Biochemist: The target is a DUF7668 domain-containing protein from Pseudoalteromonas, possibly just one domain of it. Where does our nanobody sit?

Structural biologist: Across a helical stretch, neighbouring strands and loops, and the end of the chain. All the structures and binding effects we discuss are computed, not measured.

Biochemist: Here are the sequences, each numbered sequentially, without an antibody numbering scheme.

Target: MDAIKDIENEHPIASHWRPIIKRAVDAFSQNDFGLSTPIENIKPIPVDIALANKSYVSDYGEVLISLPEDTWETSCARWMGDYWQIIVDLFTENEGRSDLVLNGRVMVKNGNISLEIGLIYVP

Starting nanobody: EVQLVESGGGLVQAGGSLRLSCAASGSTSLLLLMGWYRQAPGKQRVVVASITHRGRTYYSNSVKGRFTISRDNAKNTVYLQMNSLKPEDTAVYYCWLLDPDFNLYWGQGTQVTVSS

Predicted complex (target, then binder):
Amino acid sequence: MDAIKDIENEHPIASHWRPIIKRAVDAFSQNDFGLSTPIENIKPIPVDIALANKSYVSDYGEVLISLPEDTWETSCARWMGDYWQIIVDLFTENEGRSDLVLNGRVMVKNGNISLEIGLIYVP
Amino acid sequence: EVQLVESGGGLVQAGGSLRLSCAASGSTSLLLLMGWYRQAPGKQRVVVASITHRGRTYYSNSVKGRFTISRDNAKNTVYLQMNSLKPEDTAVYYCWLLDPDFNLYWGQGTQVTVSS
């Protein structure tokens, strides 16, 4: 599934972005919200964003788990003209599918993917 | 482009109340998420409360039942009503917001001091 440039509608997350997003969430599931070991294709996470996300998940009261394949059925991307906005449904140990989402941006320049991690929150 | 103007901090006795406000100016778009973080001396900045454009709220466990977040979408303003204040609530309170393009903005902070 390729990325779709459609400013009017949301679409599934492109298949080749999914492993990159999964690696970020795997780190968050290990309480590494700052990506202390850099991950290829992911921009460094500002300290304030990392602390905000750690605090939010802690106060939510659940433990994040690795993204299951089910997330790709409901997670979405929207073309914003210069980048894709993504919303990824997050899963937790006791709930499975949770109320938490991760937002972010994907930019593609000359075939090179850059994922910018945003906030984890309840929409 | 977006500027945050915070107000309402100050000195209050334990058990008292304060109301913080934060107005976002320069934006023409609906703000997706607004909220408050606080930073006590020598501590990390931690979440206090957030509210979505649809009015869904979230509170840290330390403030549930005492603090109330609200927003006025017409004014792009978020409020934090802080009741039953404790010395442990002493911190710099930072307003923050997320716009529809996922730009994150922080205010300059307002000091809240709760004396015993």

The first candidate makes the nanobody changes Y58I and F102P. What do those residues touch?

Structural biologist: Tyr58, in CDR2, lies against target Tyr56, Asp59 and Tyr60, hydrogen-bonding to the backbone of the latter two. Phe102, in CDR3, meets target Gln85 and Asn103. The candidate ranks lower than the start, with no reliable pose. Losing the rings may cost packing, and proline constrains the loop.

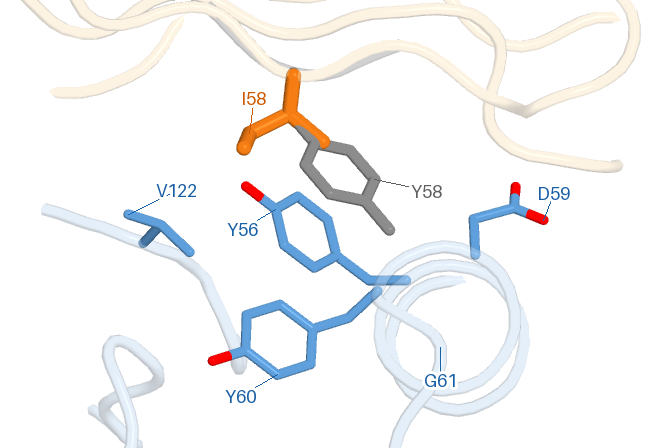
Y58I overlaid on the earlier pose near target Tyr56, Asp59 and Tyr60, with the old side chain gray, the new orange and target residues blue. Only one of the repeated predictions is pictured each time, with dashes for its possible hydrogen bonds; a bond that most other predictions lack is treated as absent in the text.

Biochemist: What about T52I with D101Y?

Structural biologist: Thr52 in CDR2 touches target Pro123, and the backbone of Asp101 in CDR3 hydrogen-bonds to target Arg105. This pair is inferior by the score. Its placement is uncertain, so contacts offer no explanation.

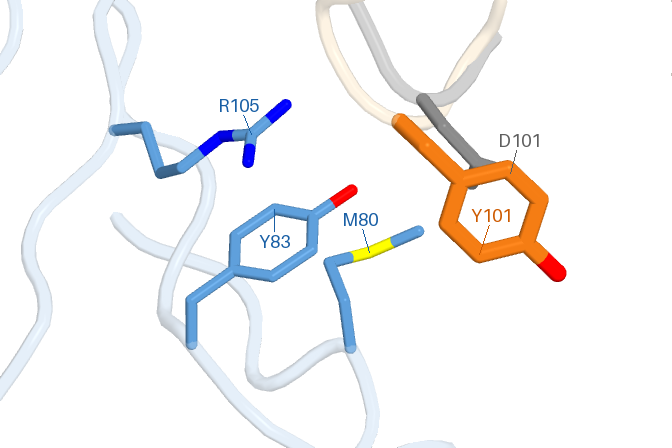
D101Y beside target Met80, Tyr83 and Arg105.

Biochemist: And P100Y with N103Q, both in CDR3?

Structural biologist: Pro100 grazes target Gln85, while the nanobody's Asn103 hydrogen-bonds to target Arg105. The changes are expected to reduce affinity. No dependable pose emerges; perhaps the larger residues disturb the loop.

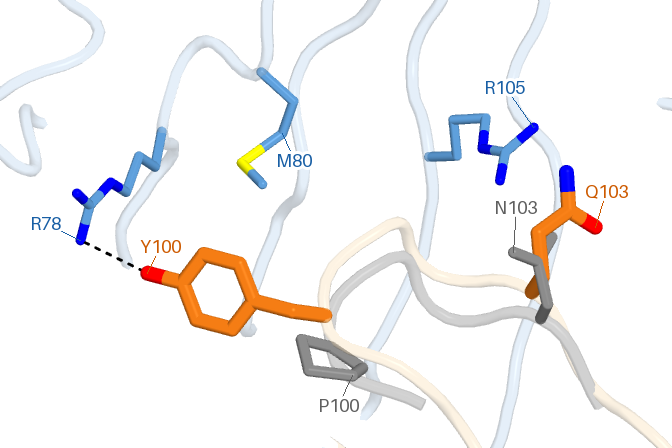
P100Y and N103Q near target Arg78, Met80 and Arg105.

Biochemist: How about R56L and D101E?

Structural biologist: Arg56 in CDR2 rests on target Val122 and hydrogen-bonds to the Pro123 backbone; Asp101 bonds to target Arg105. The candidate ranks about level, so the start remains the current lead. Leu56 only brushes Pro123, and Glu101 keeps the bond, which uses its backbone.

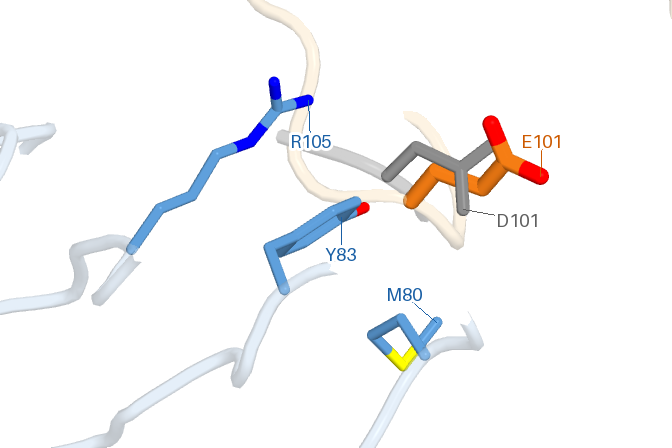
D101E near target Met80, Tyr83 and Arg105.

Biochemist: What do L33Y and L104R do?

Structural biologist: Leu33 in CDR1 contacts target Tyr121, and Leu104 in CDR3 contacts target Ile49. The result ranks lower, without a trustworthy pose. Extra bulk at 33 or charge beside a hydrophobic isoleucine could be responsible.

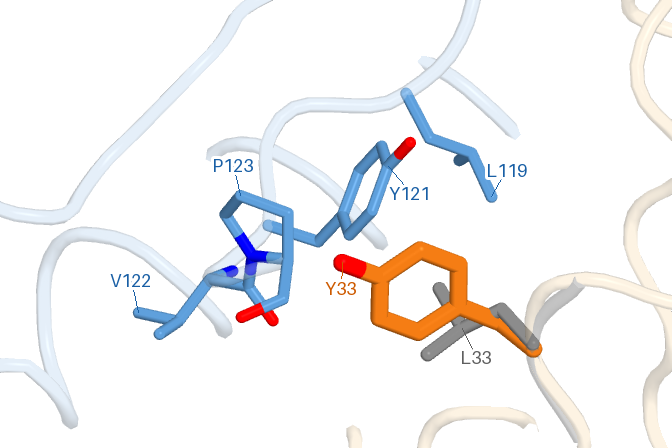
L33Y overlaid on the earlier pose near target Leu119 and Tyr121.

Biochemist: And R56K with D101V?

Structural biologist: These replace the arginine on target Val122 and Pro123 and the aspartate bonded to target Arg105. Predicted affinity is essentially unchanged, and neither is kept. Lys56 skims Pro123, and Val101 lightly touches target Tyr83, Gln85 and Arg105. Neither original side chain seems essential here.

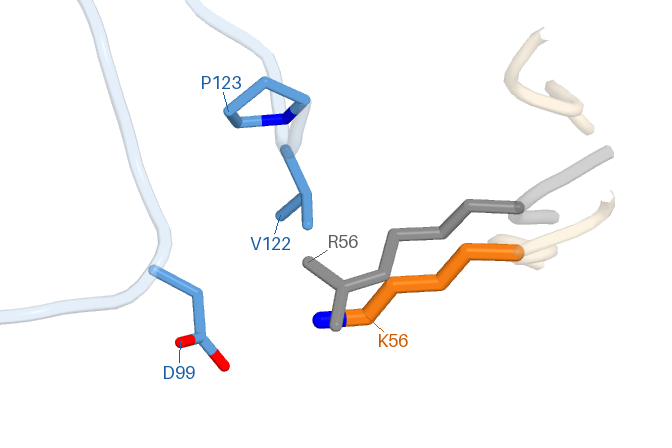
R56K beside target Asp99, Val122 and Pro123.

Biochemist: What happens with T52W and Y58V?

Structural biologist: Thr52 sits on target Pro123, and Tyr58 spans target Tyr56, Asp59 and Tyr60. By the score, the candidate is inferior, and its pose is unresolved. Tryptophan may crowd the chain end, while valine lacks tyrosine's reach and hydroxyl.

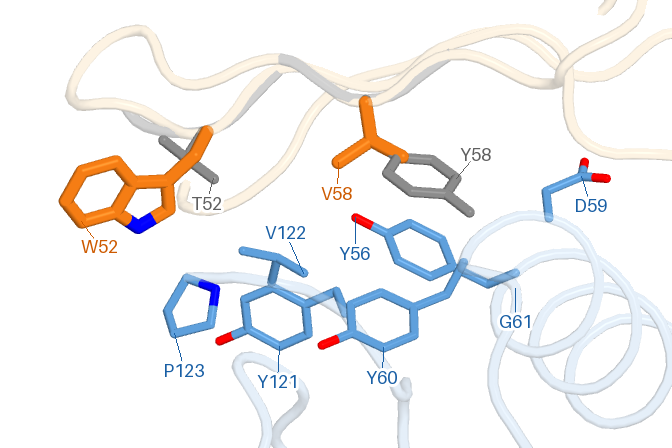
Y58V and T52W overlaid on the earlier pose near target Tyr56, Asp59, Tyr60 and Pro123.

Biochemist: Then L98Y and P100E, in CDR3?

Structural biologist: Leu98 touches target Leu119, and Pro100 has only a glancing contact with target Gln85. This candidate ranks far higher and becomes the current lead. Tyr98 covers target Asn103, Gly118 and Leu119, hydrogen-bonding to Asn103 and the Leu119 backbone. Glu100 just reaches target Tyr83. The nanobody's Phe102 trades Gln85 for target Glu116 and Ile117, and its Ser60 gains a bond to target Asp59. A ring with a polar tip plausibly suits these strands, though removing proline may also help.

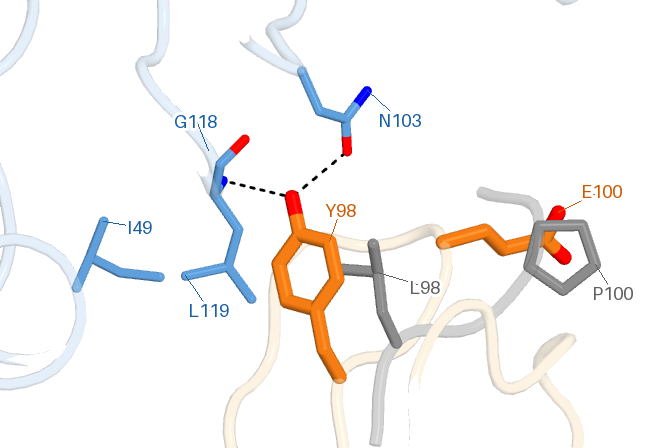
L98Y and P100E, with target Ile49, Asn103, Gly118 and Leu119.

Biochemist: On that design, what about D101E and F102N?

Structural biologist: Asp101 has its backbone bond to target Arg105, and Phe102 lies over target Asn103 to Arg105 and Glu116 to Gly118. The pair is expected to enhance affinity, and both carry forward. Glu101 retains the bond. Asn102 leans on Arg105 and hydrogen-bonds to the Ile117 backbone. A small amide may suit that backbone better than a ring, but the changes aren't separated.

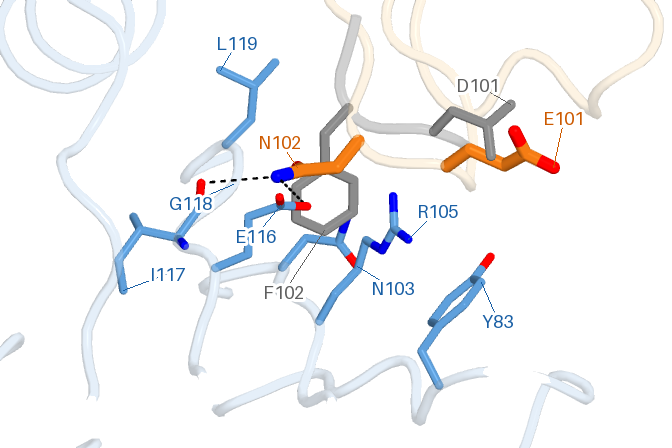
F102N and D101E near target Tyr83, Arg105 and Ile117.

Biochemist: How do Y58W and E101D fare?

Structural biologist: Tyr58 now contacts target Tyr56, Tyr60 and Val122, hydrogen-bonding to Asp59 and the Tyr60 backbone; Glu101 bonds to target Arg105. The candidate is far inferior by the score. Trp58 touches Tyr56 and Asp59 without those bonds, and nanobody Tyr37 and Val47 lose helix contacts. Asp101 keeps its bond and adds one to target Tyr83, so I suspect the tryptophan.

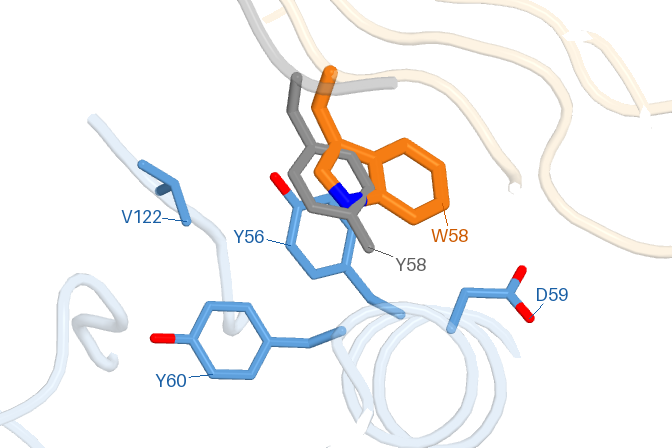
Y58W among target Tyr56, Asp59, Tyr60 and Val122.

Biochemist: What of Y98L with L104N?

Structural biologist: Tyr98 bonds to target Asn103 and Leu119, while Leu104 nestles against target Asp48, Ile49 and Leu119. A large drop in affinity is predicted, with no credible pose. Leucine cannot make tyrosine's side-chain bonds, and asparagine probably suits the hydrophobic patch poorly.

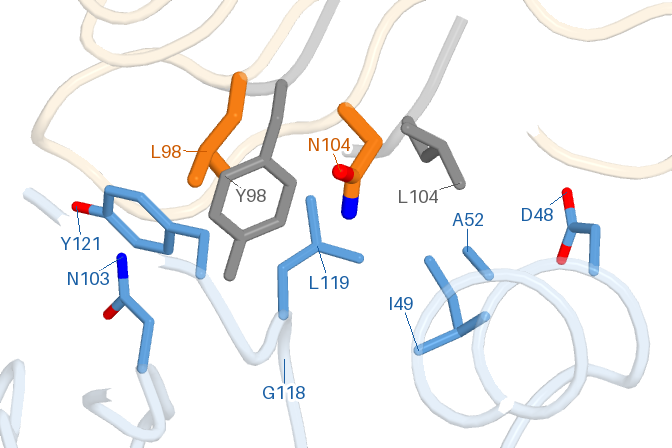
Y98L and L104N near target Ile49, Asn103 and Leu119.

Biochemist: And S50N with N102H?

Structural biologist: Ser50 in CDR2 hydrogen-bonds to target Tyr56, and Asn102 to the target Ile117 backbone. This ranks much lower. Asn50 touches Tyr56 without bonding, and His102 bonds instead to target Gln85 and the Gly104 backbone. Nanobody Tyr58 and Tyr98 also lose bonds, suggesting the larger residues unsettle the fit.

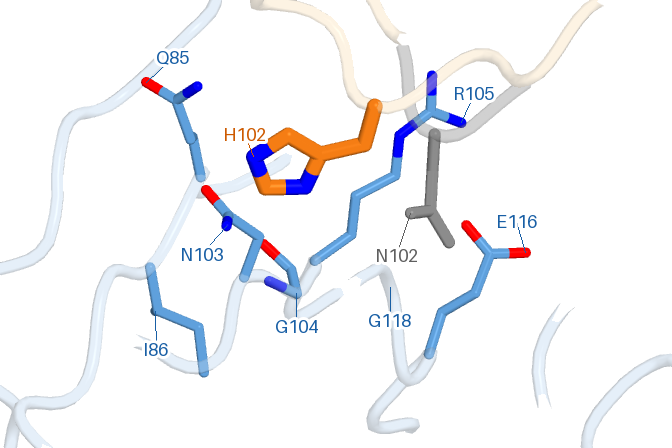
N102H near target Gln85, Asn103, Gly104 and Arg105.

Biochemist: What about Y98V and N102F?

Structural biologist: Tyr98 covers target Asn103, Gly118 and Leu119, and Asn102 holds the target Ile117 backbone. The pair is markedly inferior by the score. Val98 reaches only Leu119; Phe102 spreads over target Gln85, Asn103 to Arg105 and Gly118. Both lose their hydrogen bonds, which packing apparently cannot replace.

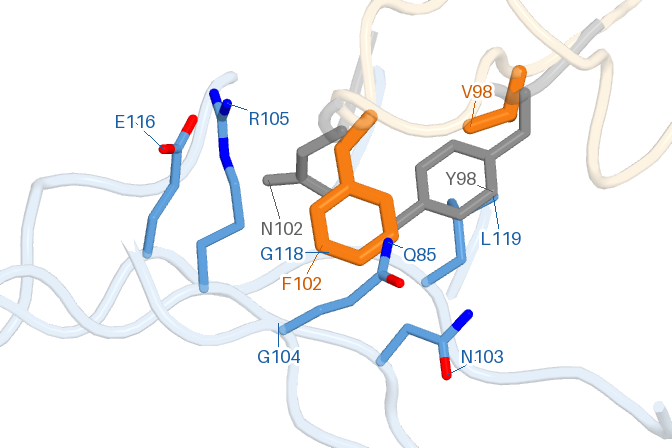
N102F and Y98V near target Gln85, Asn103, Arg105 and Leu119.

Biochemist: And Y98N with L104V?

Structural biologist: Tyr98 and Leu104 both contact target Leu119, the former also Asn103 and Gly118, the latter Asp48 and Ile49. The changes are expected to reduce affinity sharply. Asn98 scarcely meets target Asn103 and Tyr121, Val104 keeps only Leu119, and nanobody Asn102 loses its bond. Both replacements look too short.

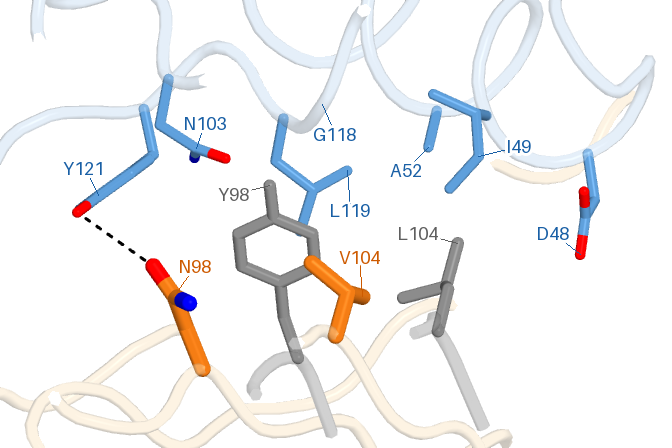
Y98N and L104V near target Ile49, Asn103, Leu119 and Tyr121.

Biochemist: What comes of L33A and H53D?

Structural biologist: Leu33 rests on target Tyr121, while His53 in CDR2 has no consistent partner. The candidate is superior by the score and becomes the current lead. Ala33 still touches Tyr121, and Asp53 stays unengaged. Nanobody Tyr98 gains contact with Tyr121 but loses its bond to target Asn103. Alanine may leave room for closer packing, though Asp53 could contribute indirectly.

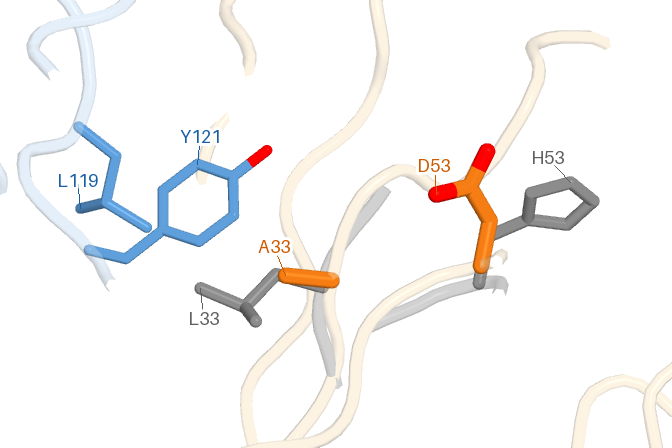
L33A and H53D, with target Leu119 and Tyr121.

Biochemist: How about Y58E and Y98F?

Structural biologist: Tyr58 bonds to target Asp59 and Tyr60, and Tyr98 to the target Leu119 backbone. The result ranks far lower. Glu58 touches only target Tyr56 and may be repelled by Asp59. Phe98 stays on target Asn103 and Leu119, but has no hydroxyl to bond with. Either loss could matter.

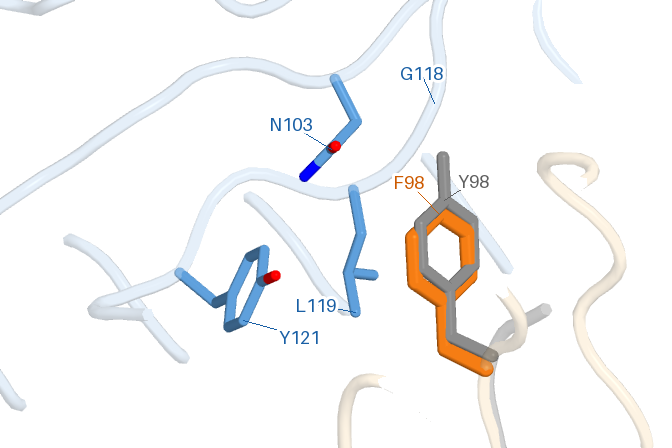
Y98F beside target Asn103, Gly118, Leu119 and Tyr121.

Biochemist: And L30R with T52S?

Structural biologist: Leu30 in CDR1 makes no lasting contact, and Thr52 touches target Tyr121 and Pro123. These are expected to enhance affinity, and both join the current lead. Arg30 finds no steady partner, and Ser52 keeps Pro123. Nanobody Arg56 gives up its Pro123 backbone bond and meets target Asp99, while Tyr98 regains its bond to target Asn103. Serine may let CDR2 settle, but contacts don't show which change helps.

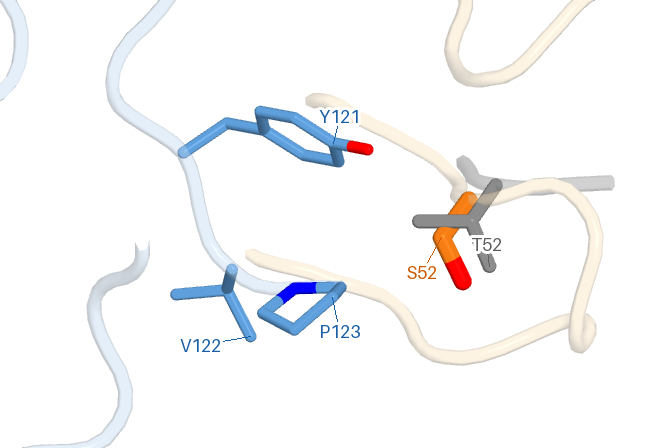
T52S beside target Tyr121, Val122 and Pro123.

Biochemist: What do L32I and L104K do?

Structural biologist: Leu32 in CDR1 brushes target Gln85, Asn103 and Tyr121; Leu104 sits against target Asp48 and Ile49. By the score, this is far inferior. Ile32 contacts Tyr121, but Lys104 only grazes target Asp48 and Leu119. The pose shifts, breaking bonds to target Asp59 and Tyr83. Lysine probably fits this hydrophobic spot poorly, despite the nearby acid.

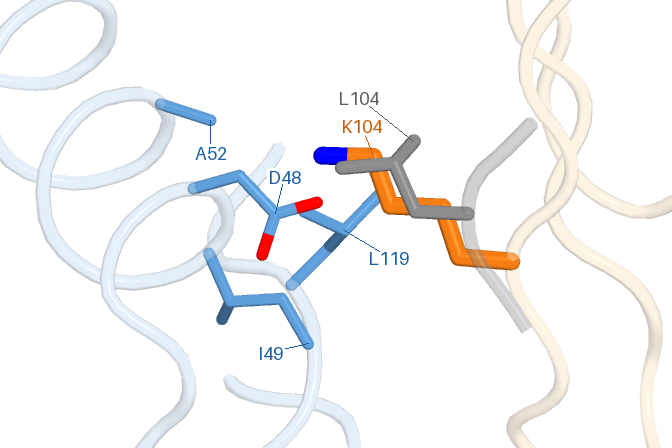
L104K near target Asp48, Ile49, Ala52 and Leu119.

Biochemist: And S50M with S52I?

Structural biologist: Ser50 bonds to target Tyr56, and Ser52 touches target Pro123. The candidate ranks much lower. Met50 lies against Tyr56 without the bond, and both new residues reach target Tyr121. Nanobody Ala33 loses Tyr121, and Arg56 loses its salt bridge to target Asp99. Crowding is a likely cause.

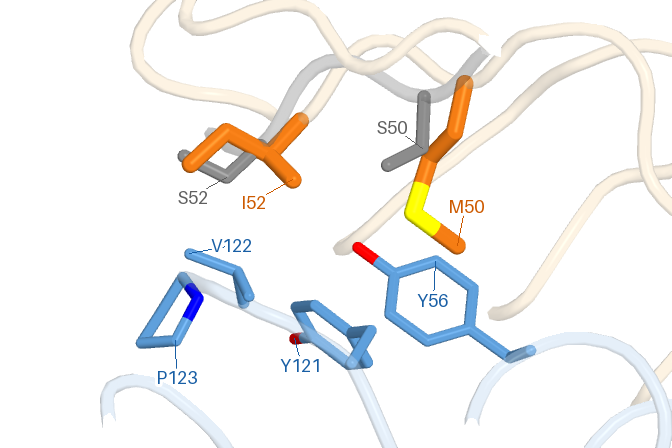
S52I and S50M near target Tyr56, Tyr121 and Pro123.

Biochemist: Which design is best overall?

Structural biologist: The one carrying L30R, L33A, T52S, H53D, L98Y, P100E, D101E and F102N. It ranks far higher than the start, with a confidently predicted interface.

Final nanobody: EVQLVESGGGLVQAGGSLRLSCAASGSTSRLLAMGWYRQAPGKQRVVVASISDRGRTYYSNSVKGRFTISRDNAKNTVYLQMNSLKPEDTAVYYCWLYDEENNLYWGQGTQVTVSS

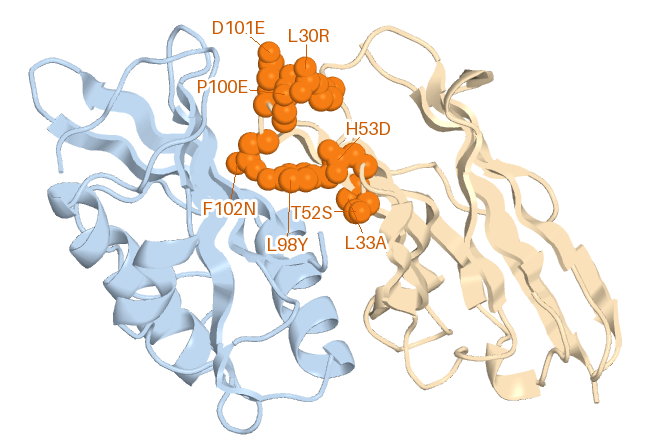
The final complex, with the target pale blue, the nanobody pale orange and side chains differing from the start as orange spheres.

Biochemist: So what does this target want from a binder?

Structural biologist: Since the changes come in pairs, individual preferences are inferences. The predictions favor tyrosines that both pack and hydrogen-bond: nanobody Tyr58 at target Tyr56, Asp59 and Tyr60, and Tyr98 at target Asn103, Gly118 and Leu119. They favor asparagine at 102 for the target Ile117 backbone, and leucine at 104 against target Ile49. Small side chains suit 33, 50 and 52, around target Tyr121, Tyr56 and Pro123.

Framework Tyr37, Val47, Ser60 and Trp106 support the interface along the target's helical stretch. Glu100 and Glu101 bond through their backbones, and Arg56 pairs with target Asp99, although 56 and 101 tolerate some substitution early on. The predictions argue against replacing either key tyrosine, adding bulk at 33, 50 or 52, putting rings at 102, or making 104 shorter, polar or charged.